The target was a Zn-ribbon-containing, possibly RNA-binding protein from Porphyromonas macacae, or perhaps one domain of it: MRRAEPQRLGDVLDEWLTNEPELHERLMEAKLLQILPTALGPFEKFIAKKYVRDGILYLRMHSAAARQQLMTIREELRQKLNEQVGVELLRDIDIR

The starting binder was a nanobody: EVQLVESGGGLVQAGGSLRLSCVASGIISKLKAMAWYRQPPGNERDWVATILNDWTIYADSVKGRFTVSRDNAKNTLYLQMNSLEPEDTATYYCWDMLRFIWGQGTLVTVSS

In silico complex, binder last:
Amino acid sequence: MRRAEPQRLGDVLDEWLTNEPELHERLMEAKLLQILPTALGPFEKFIAKKYVRDGILYLRMHSAAARQQLMTIREELRQKLNEQVGVELLRDIDIR
Amino acid sequence: EVQLVESGGGLVQAGGSLRLSCVASGIISKLKAMAWYRQPPGNERDWVATILNDWTIYADSVKGRFTVSRDNAKNTLYLQMNSLEPEDTATYYCWDMLRFIWGQGTLVTVSS
């Protein structure tokens, strides 16, 4: 009996990544950093430094006014970023 | 389902004015962090203006001519465009920063 359609490479990678949780987390961190400029929109101009460490997105900002405003949506932004990435990657966003 | 629907676009003479609306439907009850973008023909989307709570910021090219505002009772975002120039010709989109959703766009054409 012939096999059904060949498995797509994407399906194999998804299954493999599910079994490699540390690698999966590193890849999701990379994905988050790739989508972050779009997610921040015009706030991107005010970011001096951005990185993820230990489930926290760190944002260092040039403008105190922009920082103050972005802080008002910090939790909502965290939830939406996790949704866009597809996993609960971020437990917090640290805006300085 | 949450949707953003823009309206108010059309043909206007240079120096004229238009007011665009973006109506949010579904369960969006507060338009807390919203933006306007525009896509000139054959080009990429460019940022126009942002409103976050009561804080507003504008692209340099529209500063002093465009005003973003919102009416939370109507779940509507507005863009008042004054002193329009042919370079303002574009499809205008509203964007919800927190929900990552775009409207379908409304075309503005500014003629000489």

The site was largely helical. The target offered hydrophobic side chains there, including L40, P42, F43, F46, I73 and L77, alongside polar Q69 and charged K45, E76 and K80. Numbering runs sequentially along each chain, without an antibody scheme. All structures and binding effects here were computed, not measured. Each candidate was made from the best design so far, the parent.

The first candidate carried I57D in CDR2. What the isoleucine touched was unknown, because the starting nanobody could not be placed reliably on the target. The modelled interaction got far stronger, and this candidate became the parent. D57 formed a salt bridge with target K45, and that pairing of charges probably helped fix the binder's orientation.

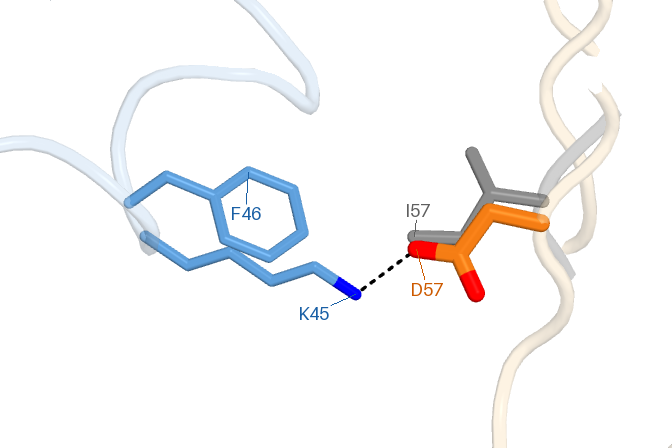
I57D is shown with the old side chain in gray, the new one in orange, and target K45 and F46 in blue. These views use one predicted model apiece and draw its polar contacts as dashes; the description keeps to bonds found in a majority of the models.

Next came A33I, D57Y and M97V. A33 in CDR1 had grazed target I73, D57 had paired with target K45, and M97 in CDR3 had rested on target L40, F43 and I73. The modelled interaction became far weaker, leaving no dependable binding geometry. Tyrosine could not supply the salt bridge, but any of the three edits might have been responsible.

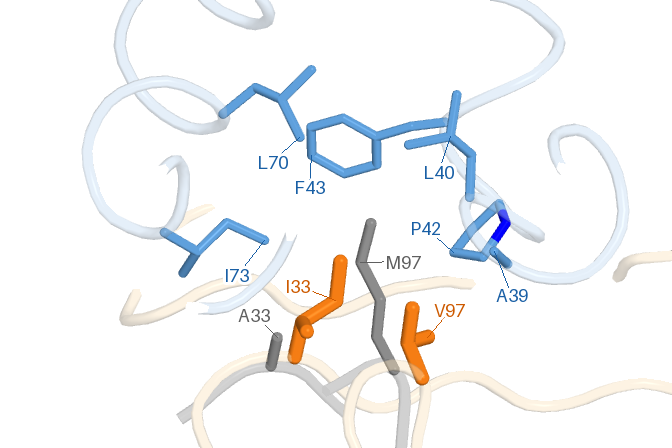
M97V and A33I appear with target L40, F43 and I73.

L52Q changed a CDR2 leucine that lay against target F43, Q69 and I73. This weakened the modelled interaction greatly, and the binder's placement became uncertain. A polar amide probably made a poor neighbor for the target's phenylalanine and isoleucine.

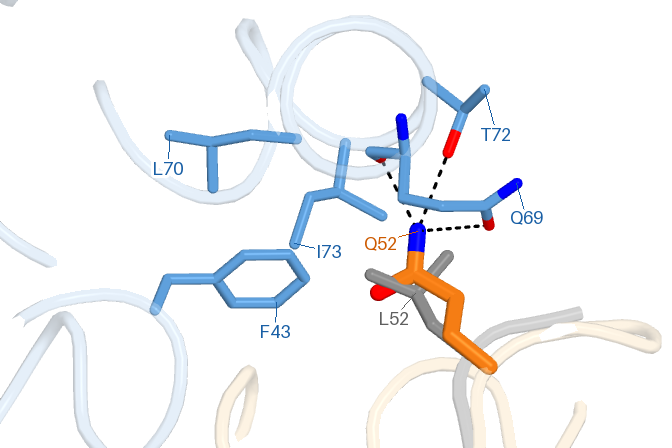
L52Q is shown among target F43, Q69 and I73.

Another candidate combined L52W with W95H and L98I in CDR3. L52 had met target F43, Q69 and I73; W95, target G41 and P42; and L98, target I73 and E76. The result was a much weaker modelled interaction, without a credible complex. Three packing residues had changed together, so the cause could not be assigned.

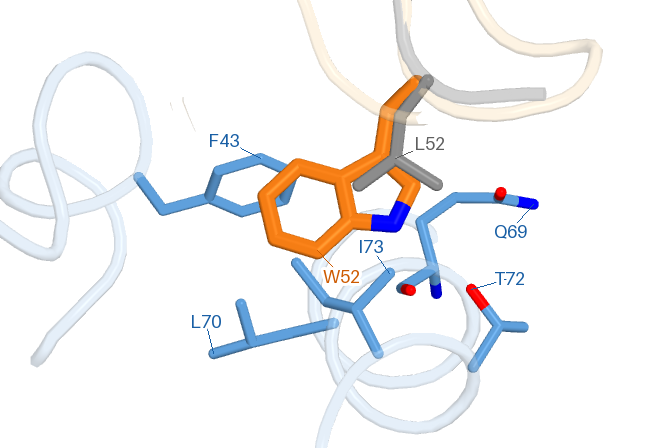
L52W is laid onto the parent's pose, near target F43, Q69 and I73.

R99K exchanged positive side chains at a CDR3 position that had a backbone hydrogen bond with target K80. The modelled interaction stayed about the same, and the parent was kept. Lysine preserved the bond, as might be expected of a contact made through the backbone.

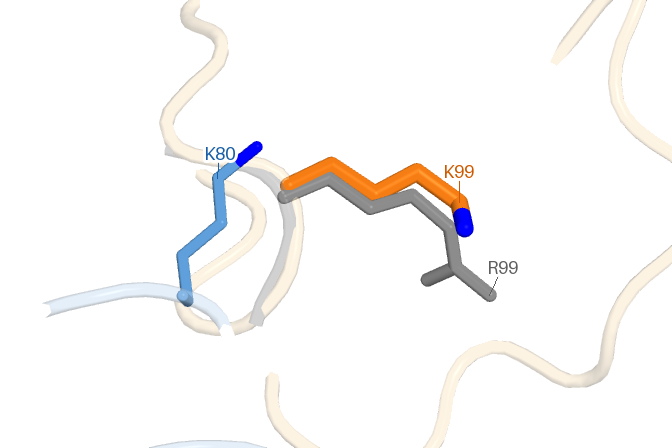
R99K appears beside target K80.

A35L, T50N and D57N were tried together. A35 in CDR1 had just reached target P42, T50 in CDR2 had leaned on that proline, and D57 had bridged to target K45. The modelled interaction weakened sharply, and no clear pose remained. Losing the negative charge was a plausible cause, as was crowding around the proline.

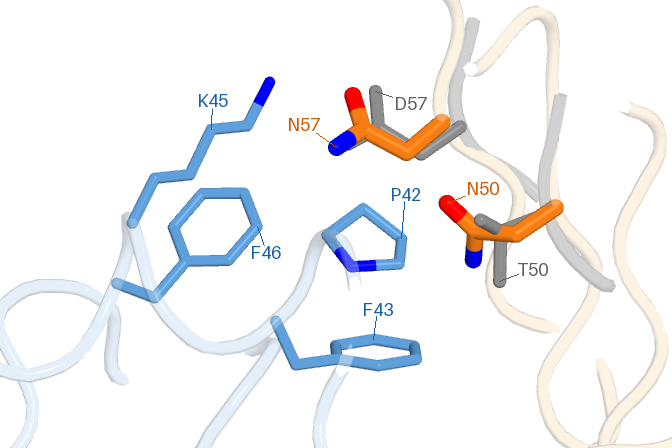
T50N and D57N are shown with target P42, F43, K45 and F46.

L52V shortened the leucine that touched target F43, Q69 and I73. Modelled strength was essentially unchanged, so the parent stayed. Valine still met target F43 and Q69 but missed I73, while binder N53 gained a hydrogen bond to target Q69. That bond may have offset the lost packing.

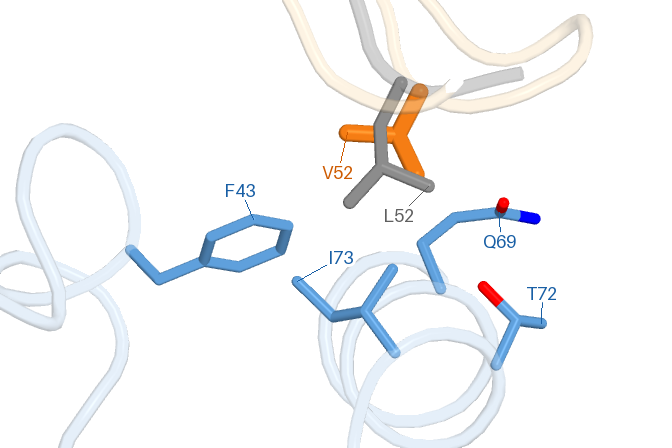
L52V appears with target F43, Q69 and I73.

Then A35G was paired with F100L. A35 had brushed target P42, and F100 in CDR3 had lain against target A39, K80 and Q84. The modelled interaction came out far weaker, with no trustworthy pose. Glycine may have loosened the binder's backbone, though the two edits were not tested separately.

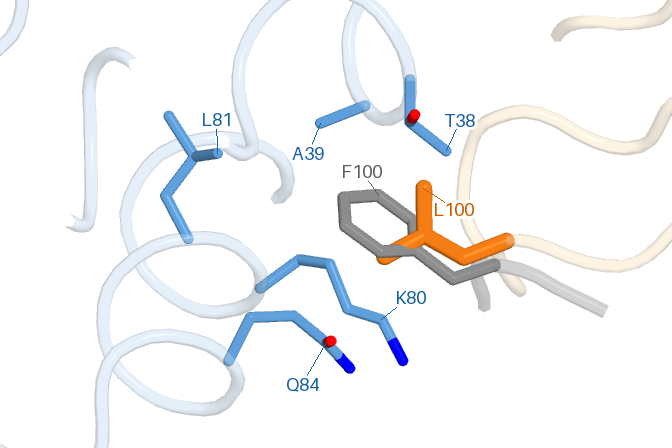
F100L is shown near target A39, K80 and Q84.

K30E and F100V followed. K30 in CDR1 had made no lasting target contact, whereas F100 had touched target A39, K80 and Q84. The modelled interaction grew stronger, and both edits were carried forward. Valine touched only target K80, and binder R99 lost its backbone hydrogen bond to that lysine. These contacts did not explain the gain.

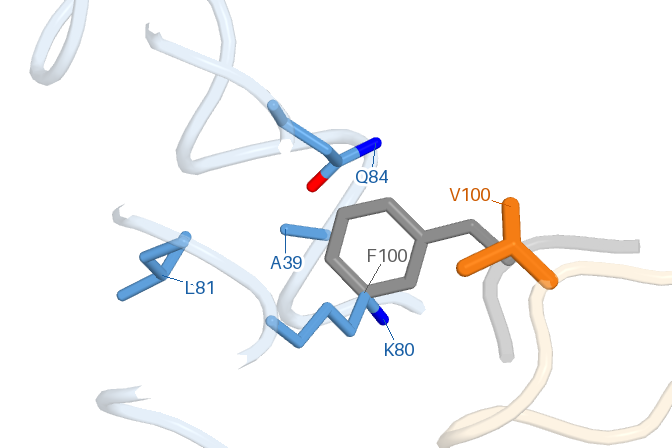
F100V appears with target A39, K80 and Q84.

The next candidate held D57E, L98Y and V100F. D57 had paired with target K45, L98 had rested on target I73 and E76, and V100 had met target K80. A far weaker modelled interaction resulted, and the binder could not be positioned reliably. Glutamate kept the charge and phenylalanine had been tolerated earlier, so the longer acid or the bulky tyrosine seemed likelier causes.

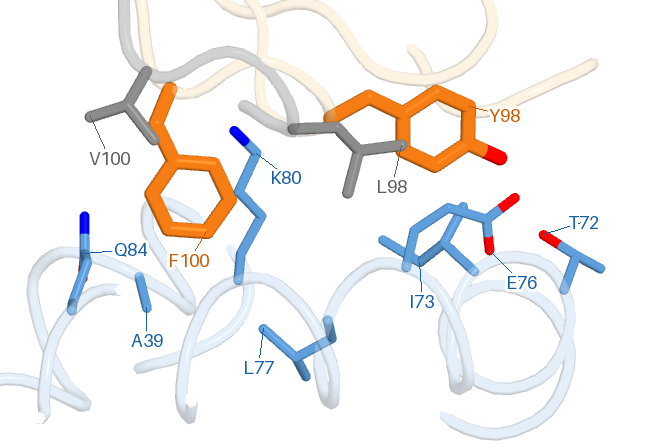
L98Y and V100F are shown with target I73, E76, K80 and Q84.

L98V alone altered the leucine lying on target I73 and E76. The modelled interaction got much weaker, and no convincing complex emerged. Valine is also hydrophobic, but it is shorter and branches next to the backbone, so leucine's reach and shape probably mattered.

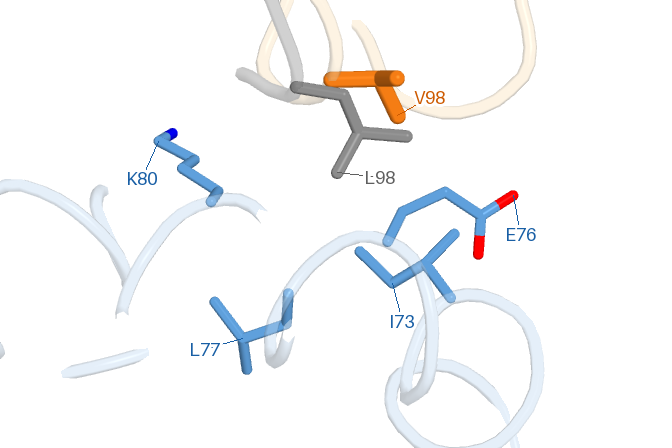
L98V appears near target I73, E76 and L77.

A35V enlarged the alanine that scarcely reached target P42. This strengthened the modelled interaction, and the edit joined the parent. Valine now packed against the proline, while binder W95 gave up its own contact there. The added methyl groups likely filled a small gap beside the nonpolar ring.

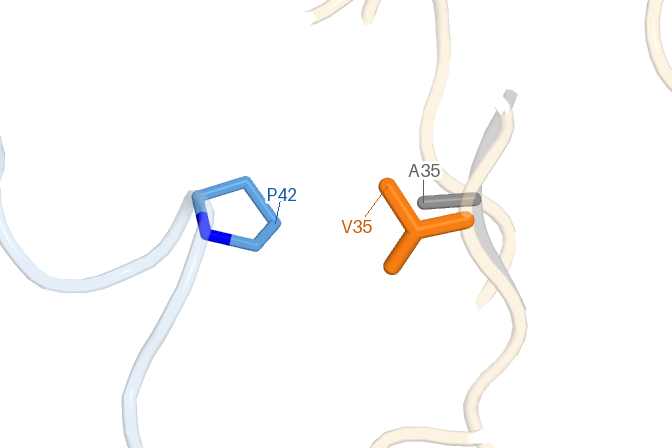
A35V is shown beside target P42.

L52Y put an aromatic ring where leucine had met target F43, Q69 and I73. The modelled interaction became far weaker, and the pose was unresolved. Given that valine had been tolerated and glutamine had not, this spot seemed to need a side chain both nonpolar and modest in size.

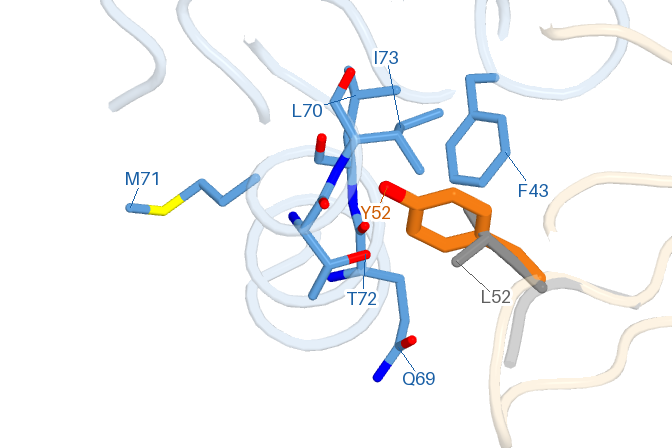
L52Y is laid onto the parent's pose, beside target F43, Q69 and I73.

I51N and W55F in CDR2 came with V100T. I51 had lacked a consistent target contact, W55 had lain on target F43 and Q69, and V100 by now only grazed target Q84. The modelled interaction got stronger, and all three edits were kept. N51 brushed target F43, F55 packed against target F46 and A65, and T100 hydrogen-bonded to target K80.

The packing shifted elsewhere too. Binder A33 and V35 gained target F43, and framework Y37 gained target P42, while binder T50 left that proline and M97 left target I73. The smaller ring and the new hydrogen bond may have let the binder settle differently, but no single edit could be credited.

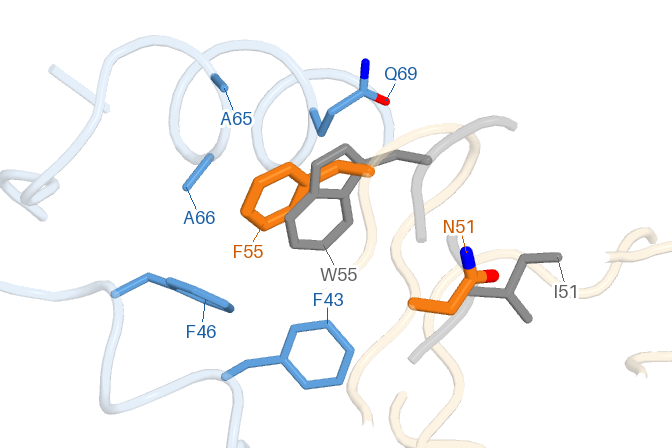
W55F and I51N appear with target F43, F46, A65 and Q69.

Next were L52I, F55Q and L98W. In this parent, L52 touched target F43, Q69, L70 and I73; F55, target F46 and A65; and L98, target I73, E76 and L77. The modelled interaction weakened greatly, with no reliable placement. Removing one ring, adding another and moving a branch point could each have disturbed the fit.

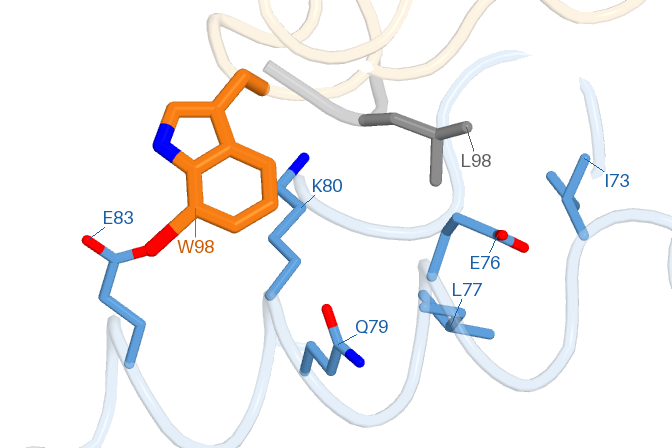
L98W is shown among target I73, E76, L77 and K80.

M34F replaced a CDR1 methionine that had only glancing contact with target F43. The modelled interaction was weaker. Phenylalanine made the same faint contact, so the interface offered no clear explanation. This position usually points into a nanobody's core, where a rigid ring may have fitted less well.

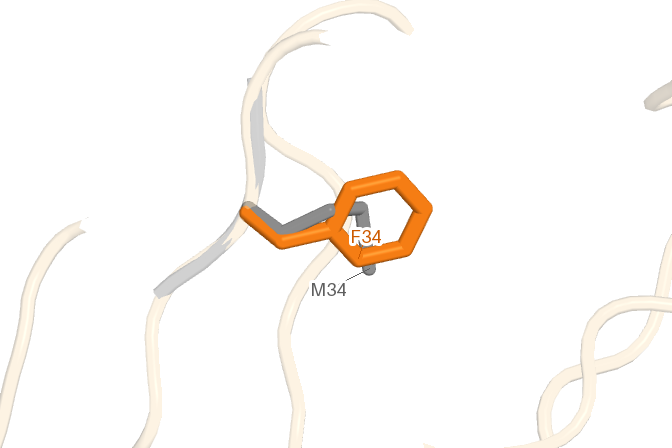
M34F is shown with no target residue close enough to draw.

V35A and F55W restored two starting residues. V35 had pressed against target P42 and F43, and F55 against target F46 and A65. Together they made the modelled interaction far weaker. Tryptophan reached target F43, F46, A66 and Q69, but alanine hardly met target P42, and binder A33, Y37 and L52 lost target F43, P42 and L70, respectively. The big ring's contacts apparently did not make up for the packing lost elsewhere.

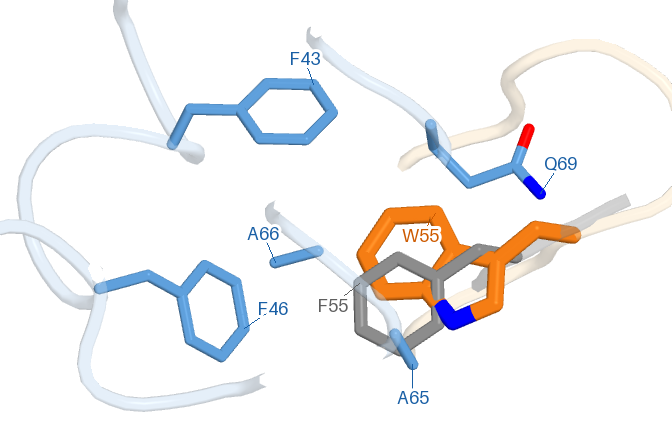
F55W appears with target F43, F46, A65, A66 and Q69.

Another candidate brought T50Y, N51L and L98W. T50 had rested on target F43, N51 had brushed it, and L98 had met target I73, E76 and L77. The modelled interaction turned out much weaker. Y50 packed against target P42 and F43 and hydrogen-bonded to target Q69, but L51 had no persistent contact and W98 missed target L77. Binder K32 also lost target I73, and A33 and V35 lost target F43. The larger side chains may have held their neighbors off the surface.

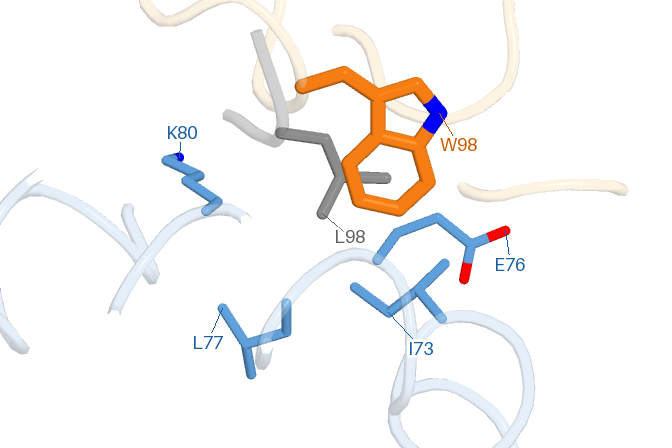
L98W is shown beside target I73, E76, L77 and K80.

M97Q changed a methionine that lay against target L40, F43, L77 and K80 and had a backbone hydrogen bond with that lysine. The modelled interaction got far weaker. Glutamine kept that bond and the contact with target L40, and added hydrogen bonds to the backbone of target T38 and A39, but lost the other packing. Binder A33, V35 and Y37 lost contacts as T50, N53 and F55 gained some. The new polar bonds apparently could not replace methionine's hydrophobic fit.

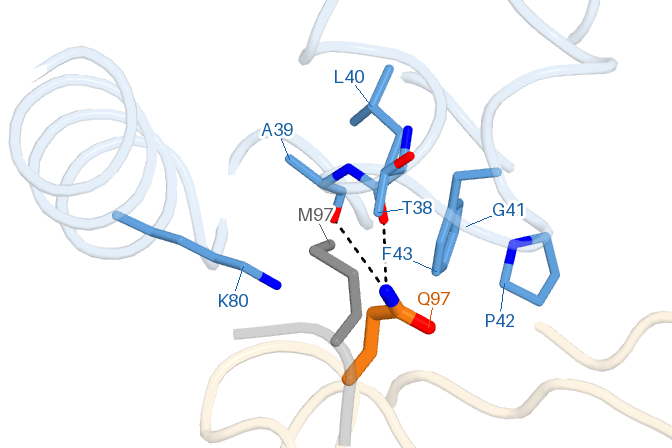
M97Q appears with target T38, A39, L40, F43 and K80.

The best design overall carried K30E, A35V, I51N, W55F, I57D and F100T, and had a confidently predicted interface and a far stronger modelled interaction than the start: EVQLVESGGGLVQAGGSLRLSCVASGIISELKAMVWYRQPPGNERDWVATNLNDFTDYADSVKGRFTVSRDNAKNTLYLQMNSLEPEDTATYYCWDMLRTIWGQGTLVTVSS

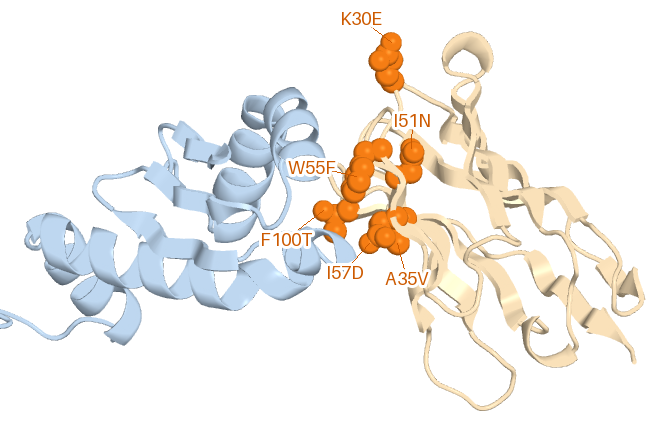
The whole final complex is shown with the target in pale blue, the binder in pale orange, and side chains that differ from the start as orange spheres.

Against this target, the predictions favored a close hydrophobic fit supported by a few polar contacts. Aspartate at binder position 57, opposite target K45, gave the clearest gain. Valine suited position 35 against target P42, leucine or valine suited 52 against target F43, methionine suited 97 among target L40, F43 and L77, and leucine suited 98 against target I73.

Binder F55, on target F46, and T100, bonded to target K80, were favored only as part of a group of edits. Binder Y37, W47 and W95 added packing, K32 formed a salt bridge with target E76, and N53 hydrogen-bonded to target Q69 and T72, though none was tested alone.

The predictions argued against glutamine at binder positions 52 and 97, tyrosine at 52, valine at 98 and phenylalanine at 34. More broadly, they favored keeping the packing around target P42 and F43 over adding bulk or hydrogen bonds at its expense.